# Design review: a two-helix minibinder for a DUF1476 domain-containing protein

The target is a DUF1476 domain-containing protein from Pseudomonadota.

Target sequence: MGRLFEDRERAEELLFARSEEARFLAHCNALRKLAAYAGERRGLDMQATETYAETLISLSVEGHRDAELLEQVRADIAARNDTIDASEMTAVFGRCLASAAEEMRATR

Starting binder sequence, the first template: MTEEELKELEEKVEENYIKTLGYEDLAKEMEQAAKKAGDKKLEKLYKDLANSFSKIADRKGNQGEEIERQIEEVQAQ

Predicted complex (target, then binder):
Amino acid sequence: MGRLFEDRERAEELLFARSEEARFLAHCNALRKLAAYAGERRGLDMQATETYAETLISLSVEGHRDAELLEQVRADIAARNDTIDASEMTAVFGRCLASAAEEMRATR
Amino acid sequence: MTEEELKELEEKVEENYIKTLGYEDLAKEMEQAAKKAGDKKLEKLYKDLANSFSKIADRKGNQGEEIERQIEEVQAQ
């Protein structure tokens, strides 16, 4: 129970924190990809798309669940007379998550 | 403007200020993570996120300042 054991426990906590950061980074990047998809369908320019991504990221960080974010994105697309149903929206987000996760694995 | 409406706006100003500080801290954390990344692609992802949080913080601050101007204009009448 000495210093060596405490150093080992601290190292394990640090590695866990790194895993949490990687998941957080990947999730935020998935939201950027979702915003890019929605921006294209809404006819947003690059700057407006980046602002939209920032909005989605802030909602997520402030505690909104992914399902709530997807409903907001569907509503925003529908406001431009373009329609995507809930199952398609979920599939798009699933691809965003997969793409972001792949990018994280490539960076190792 | 009613007393309840004024209180609600003042709470929104305080909320935006707290969020501004929180996003500034997140941006600093991502910059620190970028310095420790050891890989240029990962470094860029962290720096891009740091920039995003900085921009969110600026937006929250600007929103709070706009609400303060709203309050001042009503109270000046």
């Amino acid at each position: 129970m000495g210093r060596l054991f405490e150093d080992r426990e601290r190292a394990e906590e640090l590695l866990f924190a790194r895993s949490e950061e990687a998941r957080f980074l990947a999730h935020c990047n998935a939201l950027r990809k979702l915003a890019a998809y929605a921006g294209e369908r809404r006819g947003l320019d690059m700057q407006a798309t980046e602002t939209y991504a920032e909005t989605l990221i802030s909602l997520s960080v402030e505690g909104h669940r992914d399902a709530e974010l997807l409903e907001q994105v569907r509503a925003d697309i529908a406001a431009r007379n373009d329609t995507i149903d809930a199952s398609e929206m979920t599939a798009v987000f699933g691809r965003c998550l997969a793409s972001a996760a792949e990018e994280m694995r490539a960076t190792r | 403007m009613t007393e309840e409406e004024l209180k609600e706006l003042e709470e929104k100003v305080e909320e935006n200020y707290i969020k501004t500080l929180g996003y500034e801290d997140l941006a600093k954390e991502m910059e620190q993570a970028a310095k420790k990344a050891g890989d240029k692609k990962l470094e860029k992802l962290y720096k891009d996120l740091a920039n995003s949080f900085s921009k969110i913080a600026d937006r929250k601050g600007n929103q709070g300042e706009e609400i303060e101007r709203q309050i001042e204009e009503v109270q000046a009448q």

Structures and binding outcomes alike are computed, the outcomes from interface scores on predicted structures; nothing here is measured.

## Around target Arg32 and Glu54

Step 1 puts histidine in place of Ala33 and aspartate in place of Ser52. Ala33, on the binder's first helix, only grazes target Glu21; Ser52, on the second, hydrogen-bonds to target Arg32. The predicted binding outcome, with the template as the point of comparison, is a large loss, so the template stays. Asp52 does form a salt bridge with Arg32, but it also sits close to target Glu54, and repulsion between the two acids may cost more than the new bridge earns. His33 still only grazes Glu21.

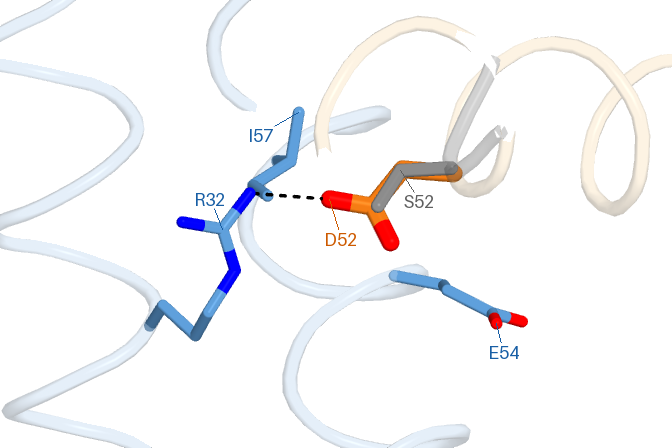
Aspartate (orange) in place of binder Ser52 (gray), near target Arg32, Glu54 and Ile57 (blue). Throughout, dashed lines are the polar contacts of just the one model drawn; the text follows the consensus of the predictions, so the two can differ.

Step 2 puts asparagine in place of Asp39 and valine in place of Arg59. Asp39, in the loop, lies near target Thr107 with little contact; Arg59, on helix 2, forms a salt bridge with target Glu54. The variant is predicted to bind the target less strongly than the template, which is kept. Asn39 gains packing on Thr107 and a hydrogen bond to its backbone, but Val59 finds no steady partner, and binder Leu42 loses target Met104. The missing charge opposite Glu54 is a likely factor.

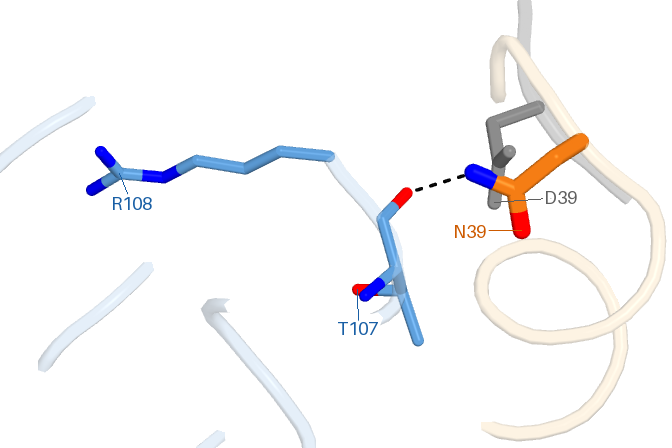
Asparagine in place of binder Asp39, near target Thr107 and Arg108.

Step 3 combines asparagine in place of Lys19, histidine in place of Leu45 and tryptophan in place of Ser52. Lys19, on helix 1, packs against target Glu62 and pairs with its charge; Leu45, on helix 2, packs on target Leu25; Ser52 hydrogen-bonds to Arg32. With all three swaps, predicted binding deteriorates badly versus the template, which stands. The model gives no dependable pose, so the new contacts can't be read. Losing a positive charge opposite Glu62 may contribute, but the swaps can't be separated.

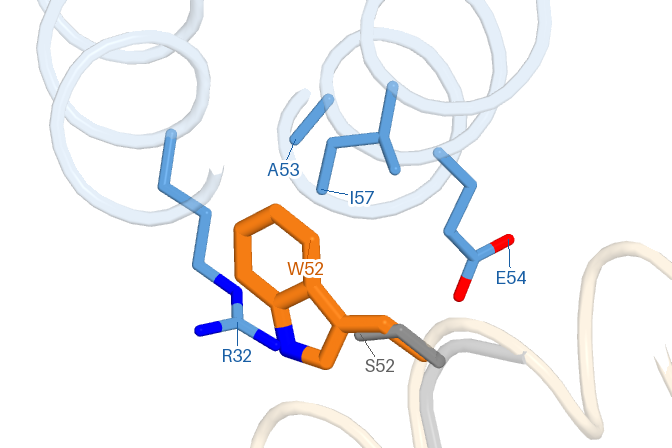
Tryptophan in place of binder Ser52, laid onto the earlier design's pose, near target Arg32, Ala53, Glu54 and Ile57.

Step 4 combines valine in place of Ser52, tyrosine in place of Lys55 and lysine in place of Arg59. Besides the Ser52 and Arg59 contacts already described, Lys55 packs on target Glu54. Should these swaps be adopted, the target is expected to be held far more weakly; the template is unchanged. Again no trustworthy pose emerges. Valine's side chain can't hydrogen-bond to Arg32, and tyrosine brings no positive charge to Glu54, which may explain part of the drop.

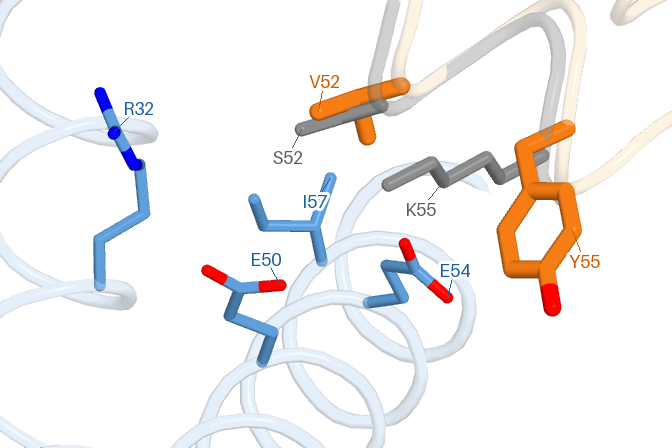
Valine in place of binder Ser52 and tyrosine in place of Lys55, near target Arg32, Glu50, Glu54 and Ile57.

## From the loop end to target Glu62

Step 5 puts tyrosine in place of Lys36 and glycine in place of Lys41. Lys36, late in helix 1, has no steady target contact; Lys41, at the start of helix 2, packs on target Thr107. Scoring the pair suggests essentially unchanged binding to the target, and the template is retained. Tyr36 also finds no partner, and Gly41 keeps only a trace of contact with Thr107. The Lys41 contact therefore seems to matter little, though the two swaps could offset each other.

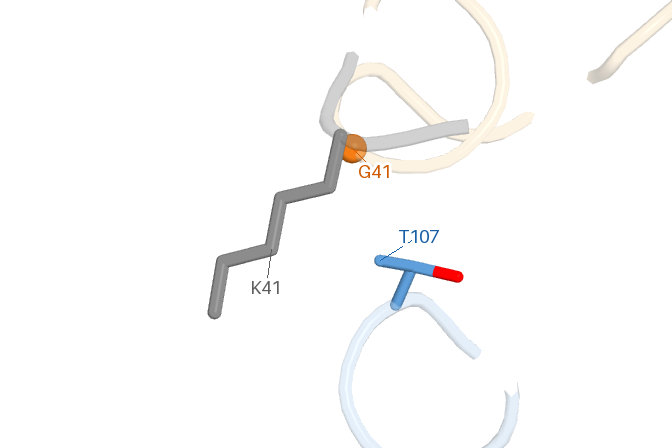
Glycine in place of binder Lys41, near target Thr107.

Step 6 puts asparagine in place of Ile56 and tyrosine in place of Lys60, both on helix 2. Ile56 packs on target Glu54 and Ser58; Lys60 forms a salt bridge with target Glu62. Compared with the template, the predicted outcome is a large loss, and the swaps are dropped. No reliable pose is found. The pair trades a greasy side chain for a polar one and removes a positive charge facing Glu62, and either change could hurt.

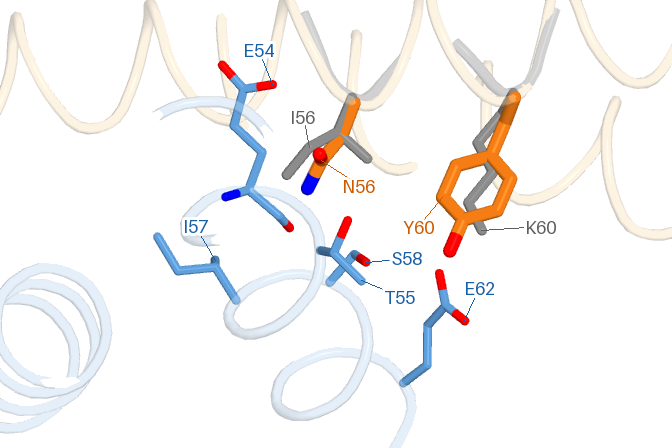
Asparagine in place of binder Ile56 and tyrosine in place of Lys60, laid onto the earlier design's pose, near target Glu54, Thr55, Ile57, Ser58 and Glu62.

Step 7 puts leucine in place of Asp48 and tyrosine in place of Lys55. Asp48, on helix 2, makes a hydrogen bond to target Arg32 through its own backbone; Lys55 packs on Glu54. The variant is predicted to bind the target far less strongly than the template, which carries on. The pose is too uncertain to interpret. Both swaps remove a charge that lies near an opposite charge on the target, a plausible source of the loss.

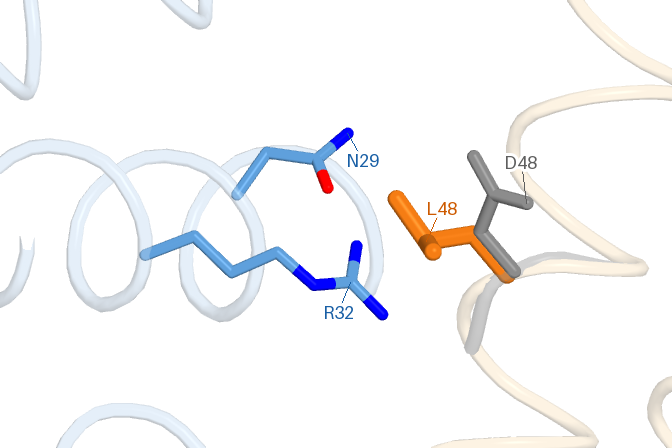
Leucine in place of binder Asp48, laid onto the earlier design's pose, near target Asn29 and Arg32.

## The hydrophobic middle and its charged edge

Step 8 combines serine in place of Asp48, tryptophan in place of Leu49 and arginine in place of Lys60. Leu49 packs on target Phe24 and Cys28, while Asp48 and Lys60 meet Arg32 and Glu62. Predicted binding falls far below the template's, so the template holds. Trp49 spreads over target Leu25, Cys28, Asn29, Arg32 and Ile57, and Arg60 keeps the salt bridge. Yet binder Phe53 loses Ile57 and Val61, Leu42 loses Met104, and Ser48 merely grazes Arg32. The larger tryptophan may disturb neighboring packing.

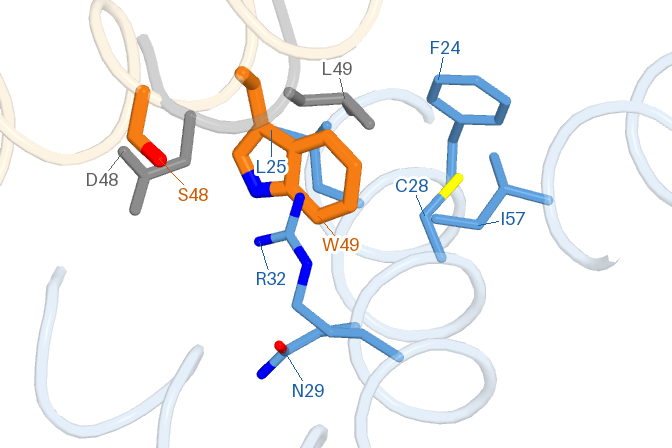
Tryptophan in place of binder Leu49 and serine in place of Asp48, near target Phe24, Leu25, Cys28, Asn29, Arg32 and Ile57.

Step 9 puts serine in place of Arg59 and phenylalanine in place of Lys60, removing the partners of Glu54 and Glu62. If both are adopted, the target is expected to be held much more weakly, and the template remains. Ser59 has no steady contact, Phe60 just brushes Glu62, and binder Tyr23 loses its packing there. Two salt bridges disappear with little in return, the likeliest reason for the drop.

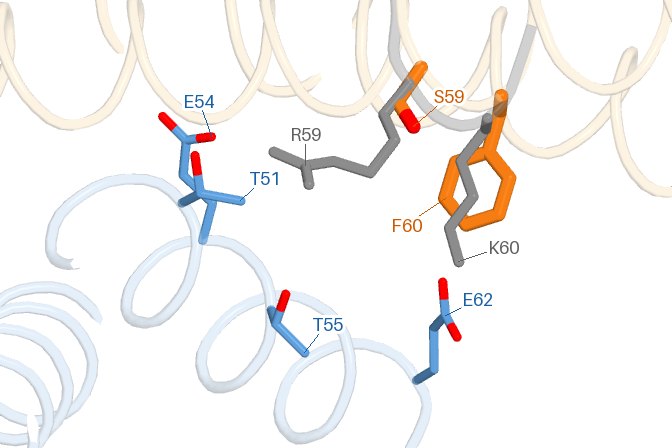
Serine in place of binder Arg59 and phenylalanine in place of Lys60, near target Thr51, Glu54, Thr55 and Glu62.

Step 10 puts glutamate in place of Lys19 and leucine in place of Arg59. The old residues form salt bridges with Glu62 and Glu54 respectively. Scoring this pair suggests far poorer binding to the target, and the template is not replaced. The pose can't be trusted. Glu19 would bring a negative charge toward an acid, and Leu59 can't pair with one; both fit the result.

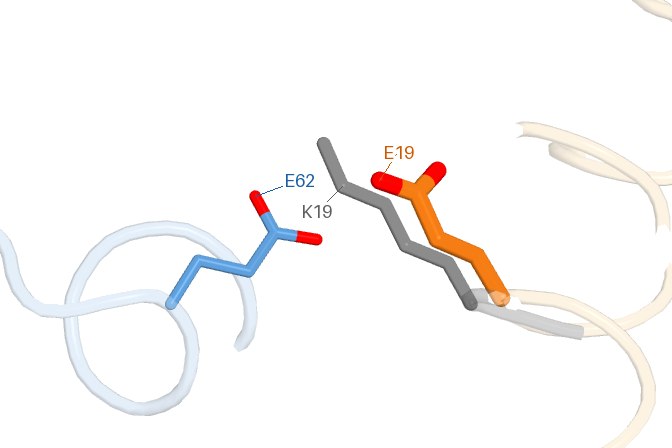
Glutamate in place of binder Lys19, near target Glu62.

Step 11 combines asparagine in place of Tyr23, valine in place of Phe53 and histidine in place of Ile56. Tyr23, on helix 1, packs on target Ser58, Val61 and Glu62, and its side chain hydrogen-bonds to Glu62 and to the backbone of Ser58. Phe53 packs on Phe24, Ile57 and Val61; Ile56 on Glu54 and Ser58. Measured against the template, the predicted outcome is a large loss, and the template survives. No clear pose results. All three swaps reduce or replace hydrophobic surface, probably weakening the packing.

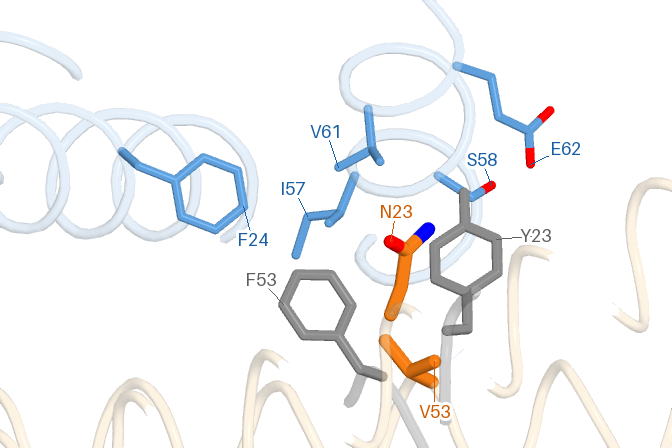
Asparagine in place of binder Tyr23 and valine in place of Phe53, laid onto the earlier design's pose, near target Phe24, Ile57, Ser58, Val61 and Glu62.

## Outward positions and target Met104

Step 12 puts alanine in place of Asn16, on helix 1, and arginine in place of Lys44, on helix 2. Neither old residue has a steady target contact. The variant is predicted to bind the target more strongly than the template, and it becomes the new template. Ala16 and Arg44 don't touch the target steadily either, so the contacts leave the gain unexplained.

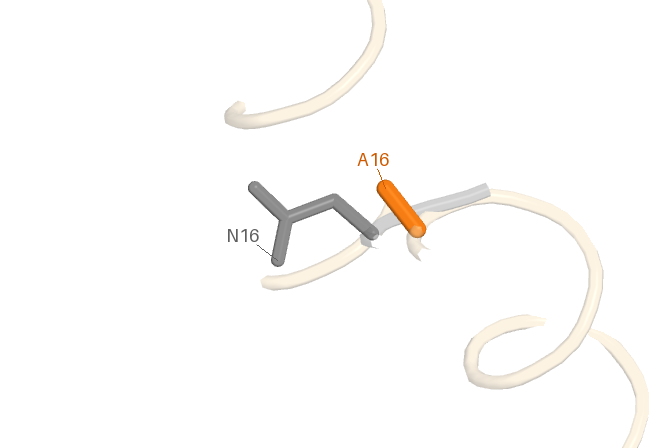
Alanine in place of binder Asn16, with no target residue close enough to be drawn.

Step 13 combines histidine in place of Leu26, valine in place of Leu45 and glutamate in place of Gln75. Leu26, on helix 1, grazes target Val61; Leu45 packs on Leu25; Gln75, near the end of helix 2, touches nothing steadily. With these swaps, predicted binding improves over the template, and all three are carried forward. The pose shifts: His26 packs on Phe24, Val45 on Glu103 and Met104, binder Tyr46 reaches Met104, and Asp48 packs on Arg32. Tyr23 loses its hydrogen bond to Ser58. The added contacts may outweigh that loss, but no single swap can be credited.

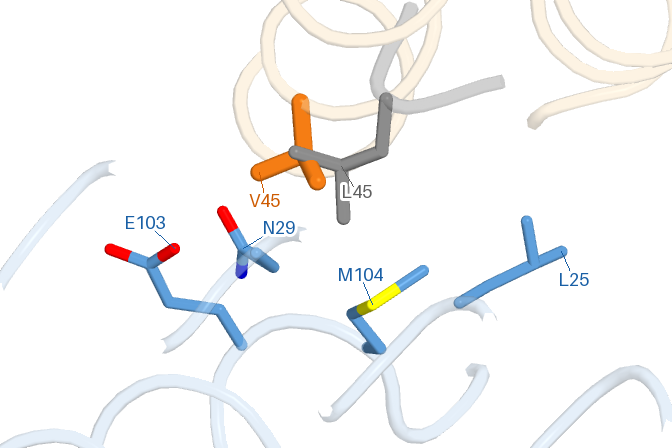
Valine in place of binder Leu45, near target Leu25, Asn29, Glu103 and Met104.

## Tyr23, the core and the Glu62 edge

Step 14 puts alanine in place of Tyr23 and glutamate in place of Gly38. In the current template, Tyr23 packs on Ser58 and Val61 and hydrogen-bonds to Glu62; Gly38, in the loop, has no steady contact. Should the pair be adopted, the target is expected to be held far more weakly, so the template stays put. Ala23 reaches nothing, and Glu38 only skims target Arg108. Binder Met30, Leu42 and Tyr46 pick up contacts, but these seem not to make up for the lost aromatic ring.

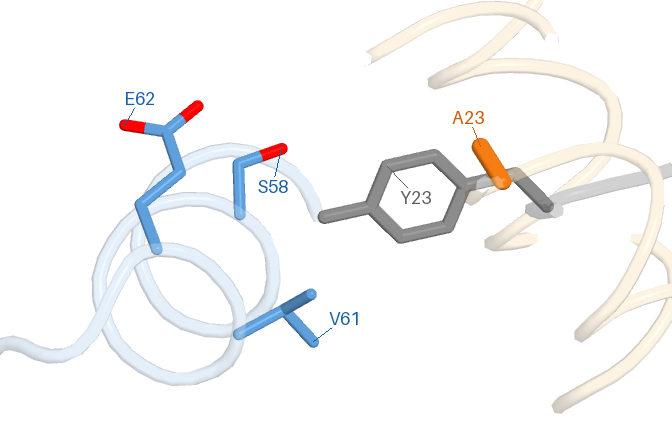
Alanine in place of binder Tyr23, near target Ser58, Val61 and Glu62.

Step 15 puts lysine in place of Leu49 and asparagine in place of Lys60. Leu49 now packs on Cys28, and Lys60 pairs with Glu62. Scoring the variant suggests far poorer binding to the target, and the template is kept. The model commits to no firm pose. A charged side chain among hydrophobic neighbors is a likely problem, as is the loss of charge opposite Glu62.

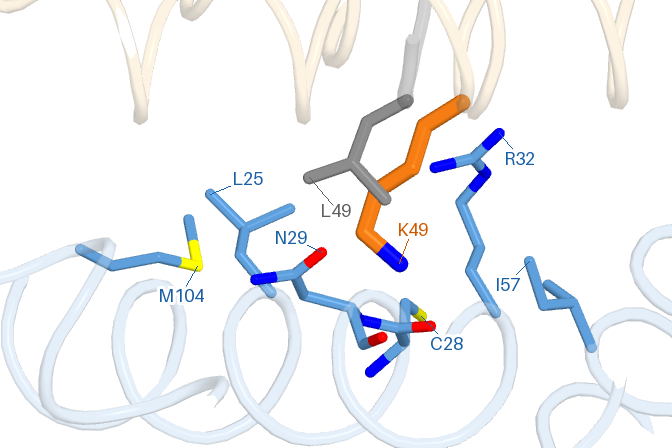
Lysine in place of binder Leu49, laid onto the earlier design's pose, near target Leu25, Cys28, Asn29, Arg32, Ile57 and Met104.

Step 16 puts alanine in place of Lys19 and isoleucine in place of Ser52. Lys19 pairs with Glu62, and Ser52 hydrogen-bonds to Arg32. Relative to the template, the predicted outcome is a large loss, and neither swap is retained. Ala19 has no steady contact. Ile52 packs on Arg32, Glu54 and Ile57 but gives up the hydrogen bond, and Asp48 no longer packs on Arg32. Extra packing apparently doesn't replace the lost polar and charged contacts.

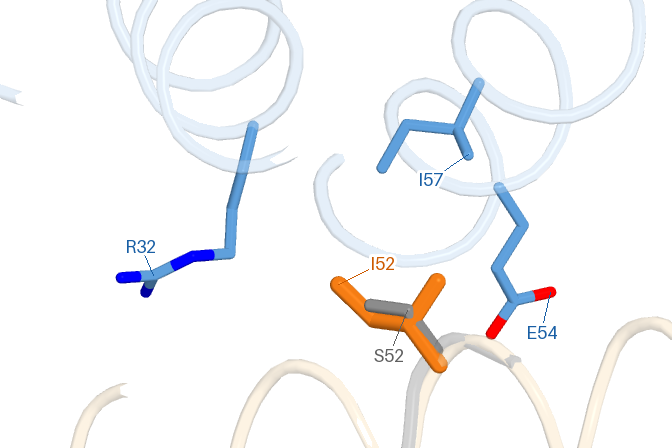
Isoleucine in place of binder Ser52, near target Arg32, Glu54 and Ile57.

Step 17 puts glutamate in place of Lys19 and phenylalanine in place of Lys60, both salt-bridge partners of Glu62. The variant is predicted to bind the target more strongly than the template, and it takes over that role. Glu19 barely meets Val61, while Phe60 packs on Ser58, Val61 and Glu62. Tyr23 moves onto Phe24 and Leu25, and His26 onto target Arg18. The new aromatic packing may repay the lost salt bridges, though the two swaps are not tested apart in this template.

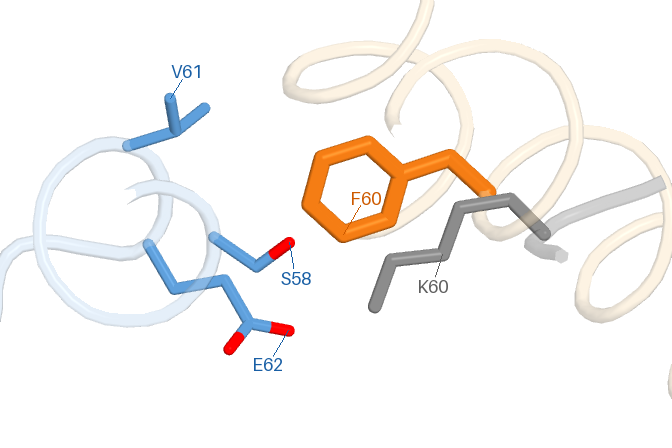
Phenylalanine in place of binder Lys60, near target Ser58, Val61 and Glu62.

Step 18 puts tryptophan in place of Ala27 and leucine in place of Asp48. Ala27, on helix 1, lightly touches Leu25; Asp48 packs on Arg32 and forms a salt bridge with it. Predicted binding deteriorates sharply versus the template, which is left as it is. No believable pose appears. Leucine can't keep the salt bridge, and tryptophan may be too large for its position.

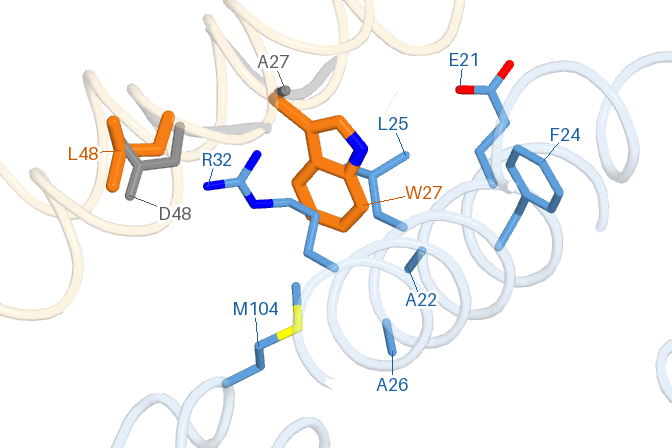
Tryptophan in place of binder Ala27 and leucine in place of Asp48, laid onto the earlier design's pose, near target Glu21, Ala22, Phe24, Leu25, Ala26, Arg32 and Met104.

## The best design

The best design is the variant from step 17, which also carries the swaps of steps 12 and 13. It is predicted to bind far more strongly than the starting design.

Best binder sequence: MTEEELKELEEKVEEAYIETLGYEDHAKEMEQAAKKAGDKKLERVYKDLANSFSKIADRFGNQGEEIERQIEEVEAQ

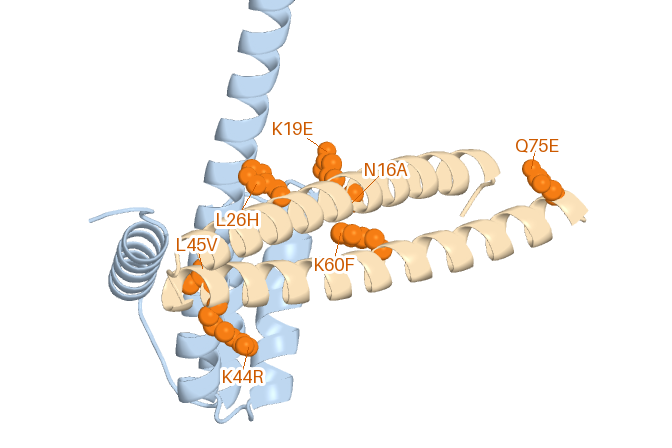
The whole final complex, with the target in pale blue, the binder in pale orange and the side chains that differ from the start as orange spheres.

## What this target wants from a binder

The predictions favor a hydrophobic center with matched polar and charged contacts around it. In the final model, binder Tyr23, Leu49, Phe53 and Ile56 cover the target from Phe24, Leu25 and Cys28 to Ile57 and Ser58. Keep them large and hydrophobic or aromatic: the smaller, polar or charged replacements tried there all come with large predicted losses. Bulk alone is not enough, since tryptophan at 49 also arrives with one.

Near target Arg32, keep Asp48 and Ser52. Every replacement tried at either position accompanies a large loss, including an aspartate at 52 that gains a salt bridge. Near target Glu50 and Glu54, keep Lys55 positive. Arg59 is also best kept; even lysine there fails, though in company with other swaps.

Position 60 depends on its surroundings. Phenylalanine fails beside Ser59 in the starting template but succeeds beside Glu19 in the shifted pose, where it packs well. Glu19 itself earns no separate credit. Valine at 45 fits the contact with Glu103 and Met104, though it too arrives with other swaps.

Avoid stripping charges that face the target's acids unless new packing replaces them, and avoid judging a swap by its own new contacts alone. Nearly all these swaps were tried in combination, so single-swap tests would be the most useful check on this advice.